The target is a bacterial anti-sigma factor antagonist.

Target sequence: MTVETKENGNEITIKPVGRLDTTTAPQLEIQINAVLEKAEQLILDFEELEYLSSAGLRVLLSAHKAFMKKGSGKMLICHVNETIYEVFEVTGFLDILNIE

Starting minibinder sequence: NEEEEEEEELEEKLKKAIEKAKEIKRLKKEGKIEEAKEALEEFLKHVTEIRKGFLILAAAELGPKSERTQKLLSKFFKDEKEQRKKVLEKVLKQ

Computed backbone of the complex, before any changes:
Amino acid sequence: MTVETKENGNEITIKPVGRLDTTTAPQLEIQINAVLEKAEQLILDFEELEYLSSAGLRVLLSAHKAFMKKGSGKMLICHVNETIYEVFEVTGFLDILNIE
Amino acid sequence: NEEEEEEEELEEKLKKAIEKAKEIKRLKKEGKIEEAKEALEEFLKHVTEIRKGFLILAAAELGPKSERTQKLLSKFFKDEKEQRKKVLEKVLKQ
């Protein structure tokens, strides 16, 4: 998995490429934590994400919690393909996470 | 440890459920309605179990009393109650 990061002012886009699984989830967590304090808007662009595991879902929940605790900023997930959307629907996380 | 083993079991169930969902969509496209119906029934057995597992995960990460955890709890109980209500209505009308 590779992780691309773009900054546009206080809007930060993180784009994971490939698979978000038990092996790769820590890479995404590190990148999210690295921008947590400065991000007013974090966009997780899932356009090139092929797979999302329970370990990846845990990282997303933890990141969501971190932005809620911080009290400023939002995490948004976008460009979710049909397979990843089904993961969010089956788990019930469409109602927990901010997904477009 | 026990958390890692439970997460691995949940991951395997999630994988199987997603594969079944893809199978249902494929079967519908191919016009194989009876096979799609059987696959749907099997999928529904997995969805309830998976949602319970991920509710526990959400409670662990967000806290059991968090607004988001409570929203998921409410949705889960509502769906189950409505499903039972539909079955009862069909039985009573016969």
């Amino acid at each position: 998995m590779t992780v691309e990061t773009k900054e546009n002012g206080n809007e930060i886009t993180i784009k994971p490429v490939g698979r978000l699984d038990t092996t790769t989830a820590p890479q995404l967590e590190i990148q999210i934590n690295a921008v947590l304090e400065k991000a007013e808007q974090l966009i997780l662009d899932f356009e090139e994400l092929e797979y999302l595991s329970s370990a990846g879902l845990r990282v997303l929940l933890s990141a969501h919690k971190a932005f809620m605790k911080k009290g400023s900023g939002k995490m948004l997930i976008c460009h979710v393909n049909e397979t990843i959307y089904e993961v969010f629907e089956v788990t019930g996380f469409l109602d927990i996470l901010n997904i477009e | 440890n026990e958390e890692e083993e439970e997460e691995e079991e949940l991951e395997e169930k999630l994988k199987k459920a997603i594969e079944k969902a893809k199978e249902i969509k494929r079967l519908k496209k191919e016009g194989k309605i009876e096979e799609a119906k059987e696959a749907l029934e099997e999928f529904l057995k997995h969805v309830t179990e998976i949602r319970k597992g991920f509710l526990i995960l959400a409670a662990a990460e967000l806290g059991p009393k968090s607004e988001r955890t409570q929203k998921l709890l409410s949705k889960f109980f509502k769906d189950e109650k409505e499903q039972r209500k539909k079955v009862l209505e069909k039985v009573l009308k016969q």

Every structure and outcome here is a computed prediction about the interface, not a laboratory measurement.

## Variant 1: R51I+K75M

Should R51I+K75M be made in the binder, recognition of the target is predicted to deteriorate sharply. The binder's Arg51, on helix 2, hydrogen-bonds to the target's backbone at Glu89 and Val90, which an isoleucine side chain cannot do. Its Lys75, on helix 3, has no steady partner. That makes the arginine the likelier loss, but the swaps come together and the variant cannot be placed reliably on the target. The starting sequence remains the working design.

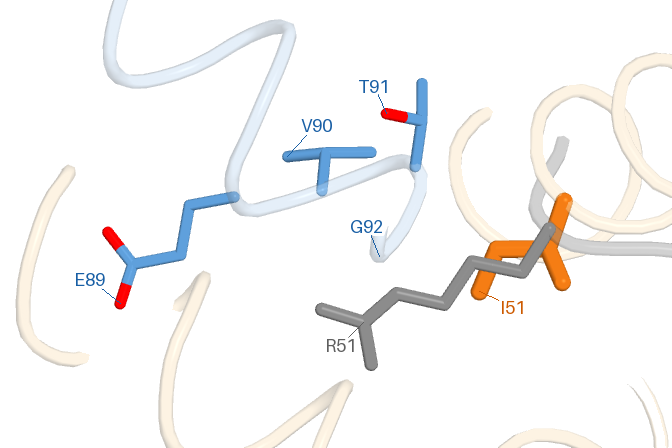
R51I near the target's Glu89, Val90 and Thr91, with the old side chain gray, the new one orange and target residues blue. These views use one predicted model apiece and draw its polar contacts as dashes; the text follows the consensus of the predictions, so the two can differ.

## Variant 2: L57G

Engineered into the working design, L57G greatly loosens predicted binding. The binder's Leu57 only grazes the target's Ser54, Arg58 and Leu61, yet without it no convincing complex forms. Such light contacts hardly explain the result. Glycine is a poor helix former, so it may unsettle helix 2. Leucine stays.

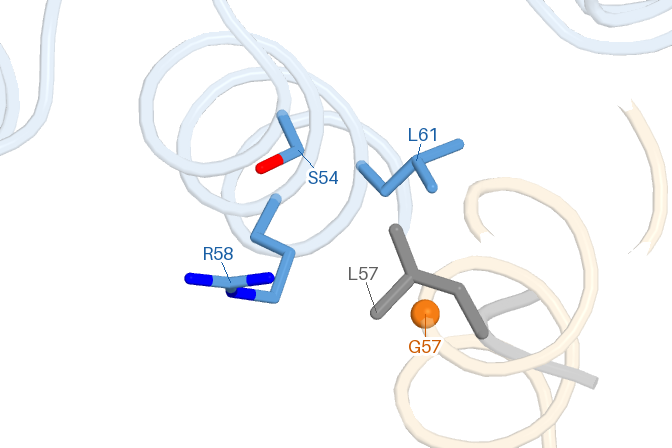
L57G beside the target's Ser54, Arg58 and Leu61.

## Variant 3: K22H+A58F

Computed binding for K22H+A58F is essentially unaltered. On helix 1, histidine keeps the lysine's contact with the target's Thr83 and adds a hydrogen bond. On helix 2, alanine touches only the target's Phe93, whereas phenylalanine also reaches Leu61, Thr91, Gly92 and Ile96. Losses nearby, such as the contact between binder Phe54 and target Ser54, may offset these gains. Neither swap is kept.

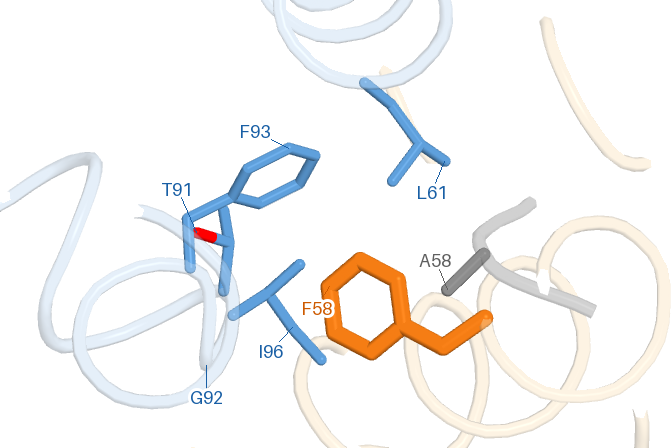
A58F among the target's Leu61, Thr91, Gly92, Phe93 and Ile96.

## Variant 4: E7A+L14D

E7A+L14D is predicted to be strongly unfavorable for binding. Both swaps lie on helix 1: alanine removes a salt bridge to the target's Arg58, and aspartate puts a charge where leucine rests against the target's Val90. Burying a charge without a partner is costly, so either swap could explain why no dependable binding arrangement emerges. Both are dropped.

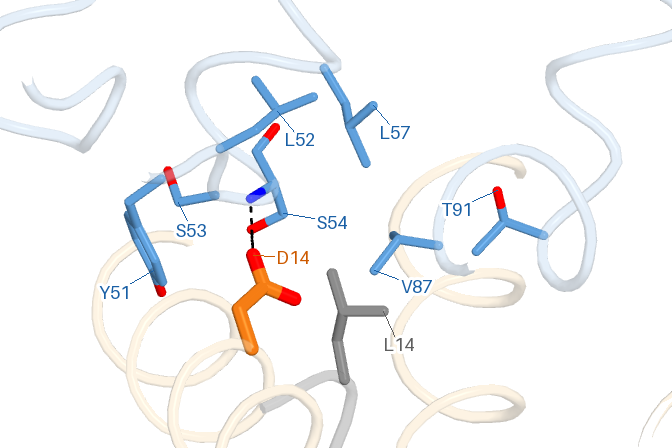
L14D near the target's Ser54, Leu57, Val87 and Thr91.

## Variant 5: E11D

For modelled binding to the target, E11D is highly beneficial. The binder's Glu11, on helix 1, hydrogen-bonds to the target's Tyr51 and to both the side chain and backbone of Ser54. Aspartate, one carbon shorter, gives up Tyr51 but keeps both bonds to Ser54 and nestles against that serine as well as Ser53.

The shorter acid may let the two surfaces settle together more snugly. In keeping with that, binder Ile18 now reaches target Val90, and binder Leu57 reaches target Phe93. E11D joins the working design.

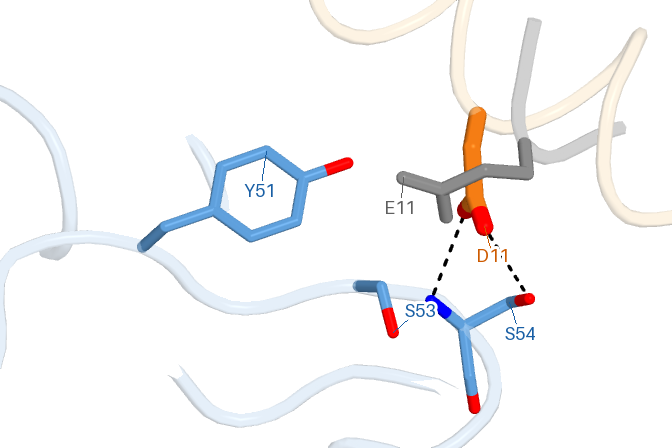
E11D beside the target's Tyr51, Ser53 and Ser54.

## Variant 6: L14F+R51T

The L14F+R51T variant is expected to bind far less avidly than the working design. The binder's Leu14 lies against the target's Val90 and Thr91, but the bulkier phenylalanine meets the target's Val87 and Phe88 instead. Threonine loses the arginine's hydrogen bond to the target's Val90 backbone. The binder shifts, and its Ile18 leaves its usual partners. Added bulk, a lost anchor or both may be responsible, and neither swap is kept.

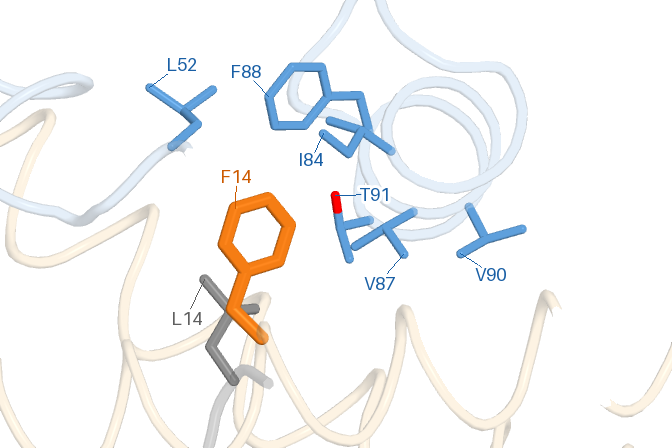
L14F among the target's Val87, Phe88, Val90 and Thr91.

## Variant 7: I18M

Should I18M be made, predicted recognition of the target deteriorates markedly. At this helix 1 position, methionine touches the same target residues as isoleucine: Glu86, Val87 and Val90. Elsewhere, some contacts form, but binder Lys22 loses its hydrogen bond to target Thr83. The branched, less flexible isoleucine may fit in a way that shared partners alone do not reveal, and it stays.

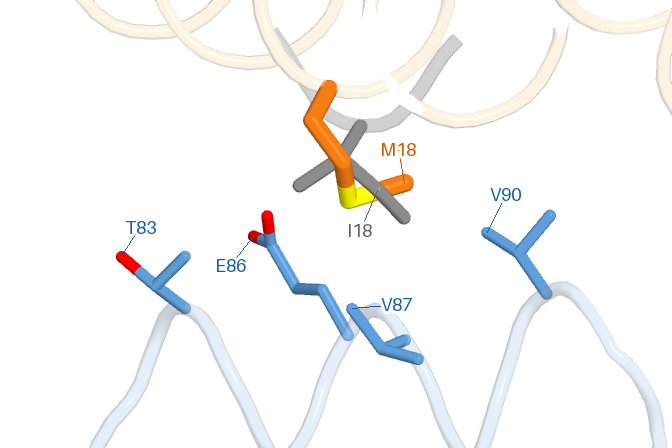
I18M beside the target's Thr83, Glu86, Val87 and Val90.

## Variant 8: D11G

Introduced into the working design, D11G loosens modelled binding severely. Glycine has no side chain to hydrogen-bond with the target's Ser54 and merely brushes it, and it may also weaken helix 1. Taken with E11D, this suggests that the position needs a polar group at a particular reach, and that smallness alone is no advantage. The binder keeps Asp11.

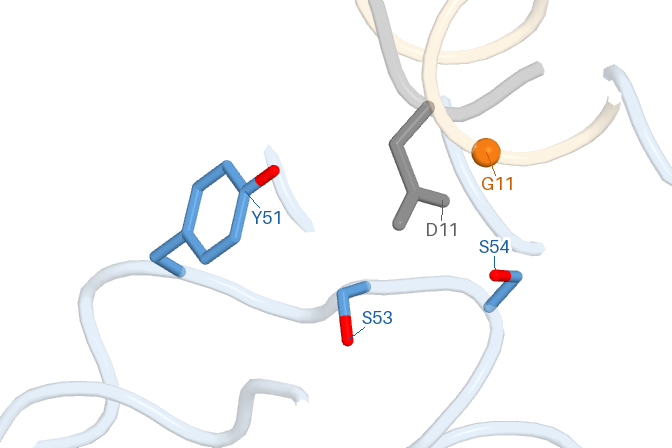
D11G beside the target's Tyr51, Ser53 and Ser54.

## Variant 9: K22R+F54R

Computed binding for K22R+F54R is much weaker. The binder's Phe54, on helix 2, sits in a largely nonpolar patch formed by the target's Ser54, Leu57, Thr91 and Phe93, while its Lys22 hydrogen-bonds to target Thr83. The variant finds no reliable placement. A charged arginine in the nonpolar patch is a likelier cause than the conservative K22R, though neither is tested alone. Both are discarded.

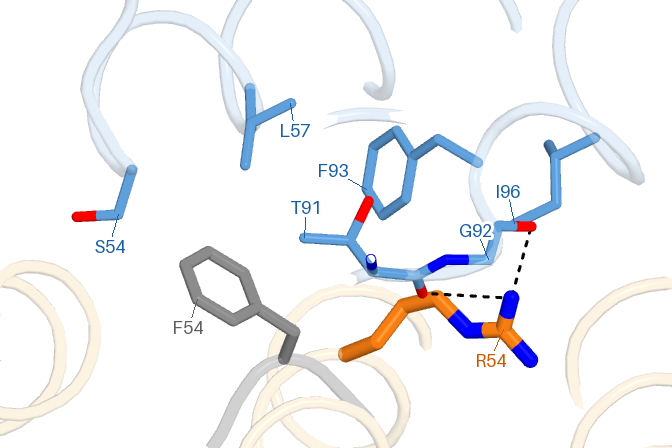
F54R among the target's Ser54, Leu57, Thr91 and Phe93.

## Variant 10: L62F+V87I

L62F+V87I is favorable for predicted binding. On helix 2, the binder's Leu62 touches only the target's Leu61, whereas phenylalanine also spreads over His64, Lys65 and Ile96. Next door, binder Glu61 gains a salt bridge to target Lys65. The binder's position 87, on helix 4, makes no steady target contact with either side chain. The broad aromatic ring is therefore the more plausible contributor, though the pair does not isolate it. Both swaps join E11D in the working design.

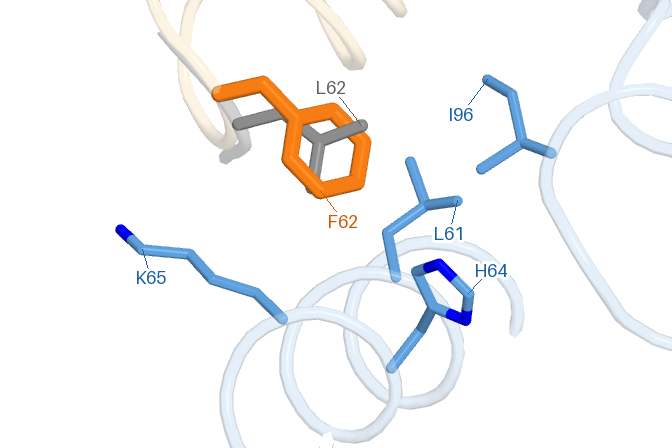
L62F among the target's Leu61, His64, Lys65 and Ile96.

## Variant 11: E7I+L88G

For binding to the target, E7I+L88G is predicted to be very harmful. Isoleucine trades the glutamate's salt bridge with target Arg58 for contact with target Ser54 and Ala55. The binder's Leu88 has no steady target partner, but glycine there could destabilize helix 4. The damage may thus lie in the interface, the fold or both, and neither swap is kept.

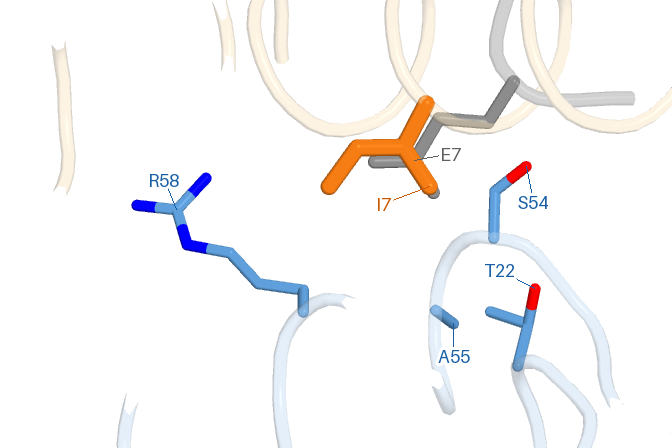
E7I near the target's Ser54, Ala55 and Arg58.

## Variant 12: K22A+K75I

The K22A+K75I variant is expected to bind much less avidly than the working design. Alanine cannot keep the hydrogen bond from binder Lys22 to target Thr83. In the current working design, binder Lys75 forms a salt bridge with target Asp95, and isoleucine can only rest against that acid. Losing these polar links probably explains the decline, in unknown shares. Both lysines stay.

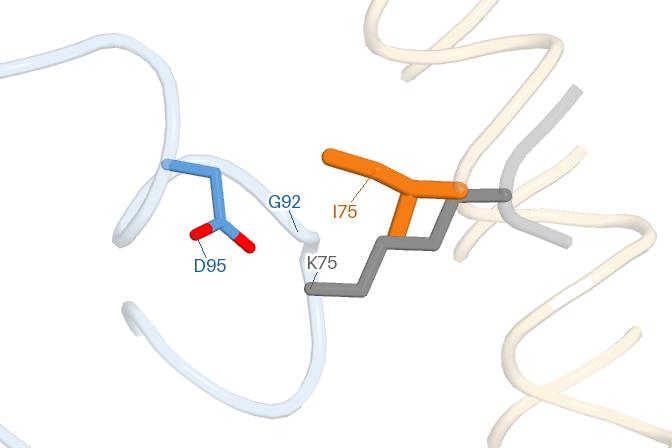
K75I beside the target's Gly92 and Asp95.

## Variant 13: I18M

Should I18M be made in the updated working design, recognition is again predicted to deteriorate sharply. Methionine still meets the target's Glu86, Val87 and Val90, but binder Leu14 loses target Val90 and Thr91, and binder Lys22 loses its bond to target Thr83. The longer side chain seems to disturb its neighbors one helical turn to either side. Isoleucine is retained.

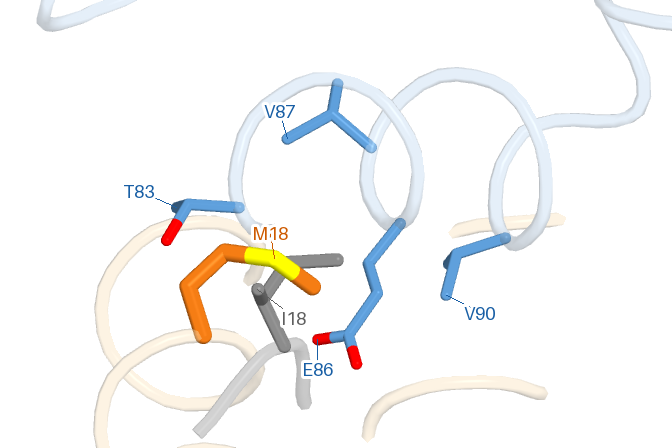
I18M near the target's Thr83, Glu86, Val87 and Val90.

## Variant 14: E7I

Engineered into the working design alone, E7I greatly loosens computed binding. The salt bridge to the target's Arg58 disappears, and isoleucine only skims the target's Ser54. This swap therefore does not need L88G to do harm, which suggests that the charge pairing matters. The binder keeps Glu7.

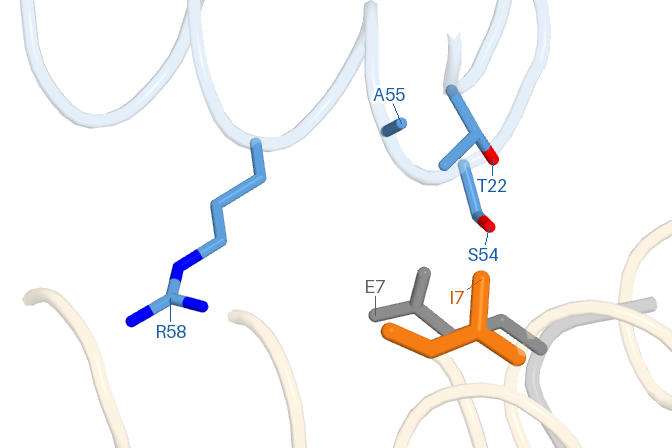
E7I beside the target's Thr22, Ser54, Ala55 and Arg58.

## Variant 15: E8A

Computed binding for E8A is about the same. Neither glutamate nor alanine at this helix 1 position makes steady contact with the target, and alanine suits a helix well. The contrast with the binder's adjacent Glu7 suggests that an acid's value here depends on having a partner. The swap is not carried forward.

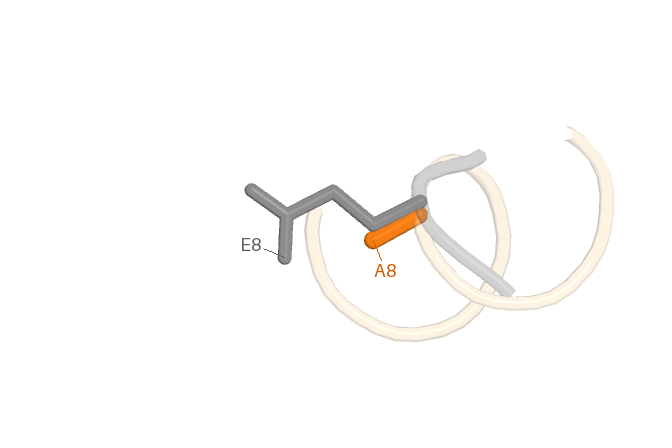
E8A, with no target residue close enough to be drawn.

## Variant 16: I18M+Q83K

I18M+Q83K is modelled as strongly unfavorable for binding. Methionine keeps the target's Glu86 and Val90 but loses its Val87, and the binder's Leu14 and Lys22 again lose contacts. The binder's position 83, on helix 4, has no steady target partner before or after. Since I18M alone is similarly damaging, it probably accounts for the result. Both swaps are dropped.

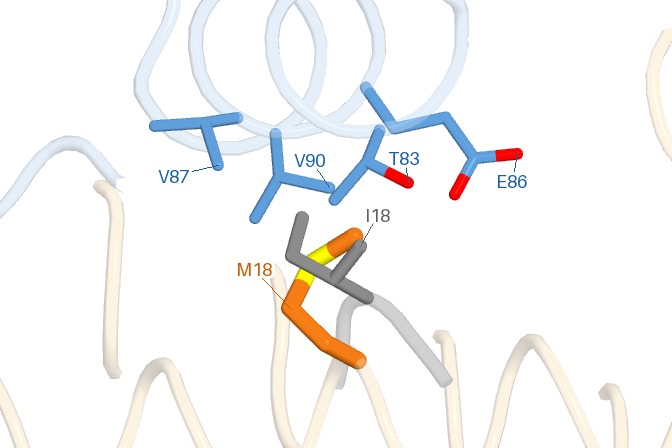
I18M among the target's Thr83, Glu86, Val87 and Val90.

## Variant 17: A21S+I50L

For predicted binding, A21S+I50L is harmful. On helix 1, serine turns the alanine's glancing contact with target Glu86 into a hydrogen bond. On helix 2, leucine only grazes target Val90, as isoleucine does. Meanwhile, the binder's Leu14 and Phe43 both lose hold of that valine, and the lost nonpolar contact may outweigh the new bond. Neither swap is kept.

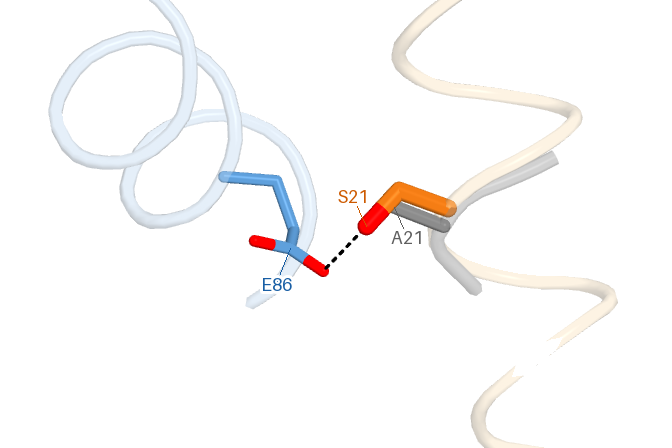
A21S beside the target's Glu86.

## Variant 18: E6F+A21S

The E6F+A21S variant is expected to bind less avidly than the working design. The binder's position 6, on helix 1, has no steady target contact in either form. Serine again hydrogen-bonds to target Glu86, but the surrounding contacts rearrange: binder Leu14 loses target Thr91, and binder Ile18 loses target Val90. The repetition casts suspicion on A21S without isolating it. The working design is unchanged.

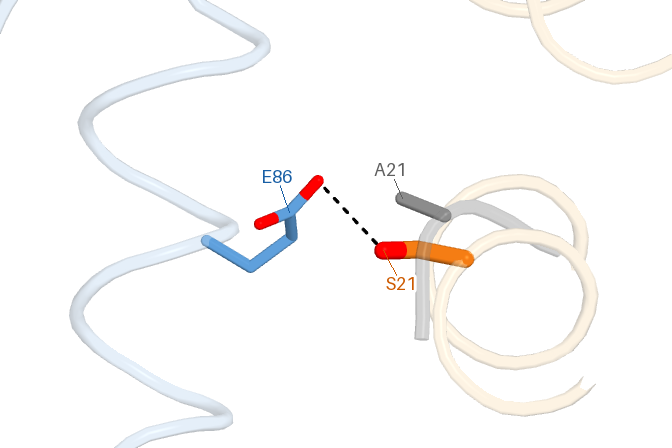
A21S next to the target's Glu86.

## Variant 19: E7I+A21S

Should E7I+A21S be made, recognition of the target is predicted to deteriorate. Isoleucine lies against the target's Ser54 and Arg58 but cannot replace the salt bridge, while serine bonds to target Glu86. The binder's Glu3 now pairs with target Arg58, which may explain why the decline is milder than with E7I alone. Neither swap is adopted.

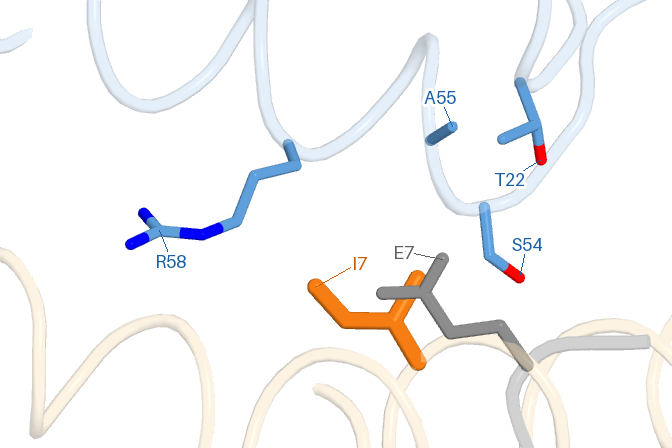
E7I near the target's Ser54, Ala55 and Arg58.

## The final design

The best design carries E11D+L62F+V87I. It is predicted to bind far better than the starting design, and its interface is modelled with confidence.

Final sequence: NEEEEEEEELDEKLKKAIEKAKEIKRLKKEGKIEEAKEALEEFLKHVTEIRKGFLILAAAEFGPKSERTQKLLSKFFKDEKEQRKKILEKVLKQ

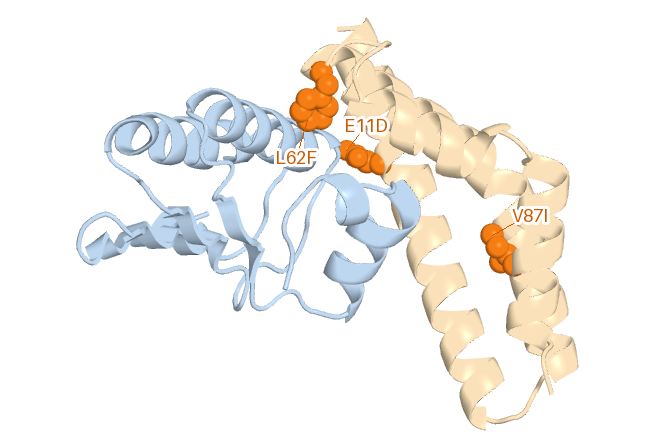
The final complex, with the target pale blue, the binder pale orange and side chains that differ from the start as orange spheres.

The predictions favor a nonpolar center, with the binder's Leu14, Ile18 and Phe43 gathered around the target's Val90, and its Phe54 against the target's Leu57, Thr91 and Phe93. Shape appears to matter, since isoleucine consistently outperforms methionine at position 18. An aromatic ring at binder position 62, spanning the target's Leu61, His64, Lys65 and Ile96, also appears favorable, though it is tested only alongside V87I.

Around that center, they favor precisely placed polar groups. The clearest are the binder's short Asp11, bonded to target Ser54, and its Glu7, paired with target Arg58. Paired swaps give less direct support for keeping the binder's Arg51, Lys22 and Lys75, which meet the target's Val90 backbone, Thr83 and Asp95, respectively.

The predictions argue against putting charges in the nonpolar center, placing glycine in the interface helices, or replacing a paired charge with a nonpolar side chain. They also give little reason to add a hydrogen bond at the edge if the packing around the target's Val90 loosens in exchange.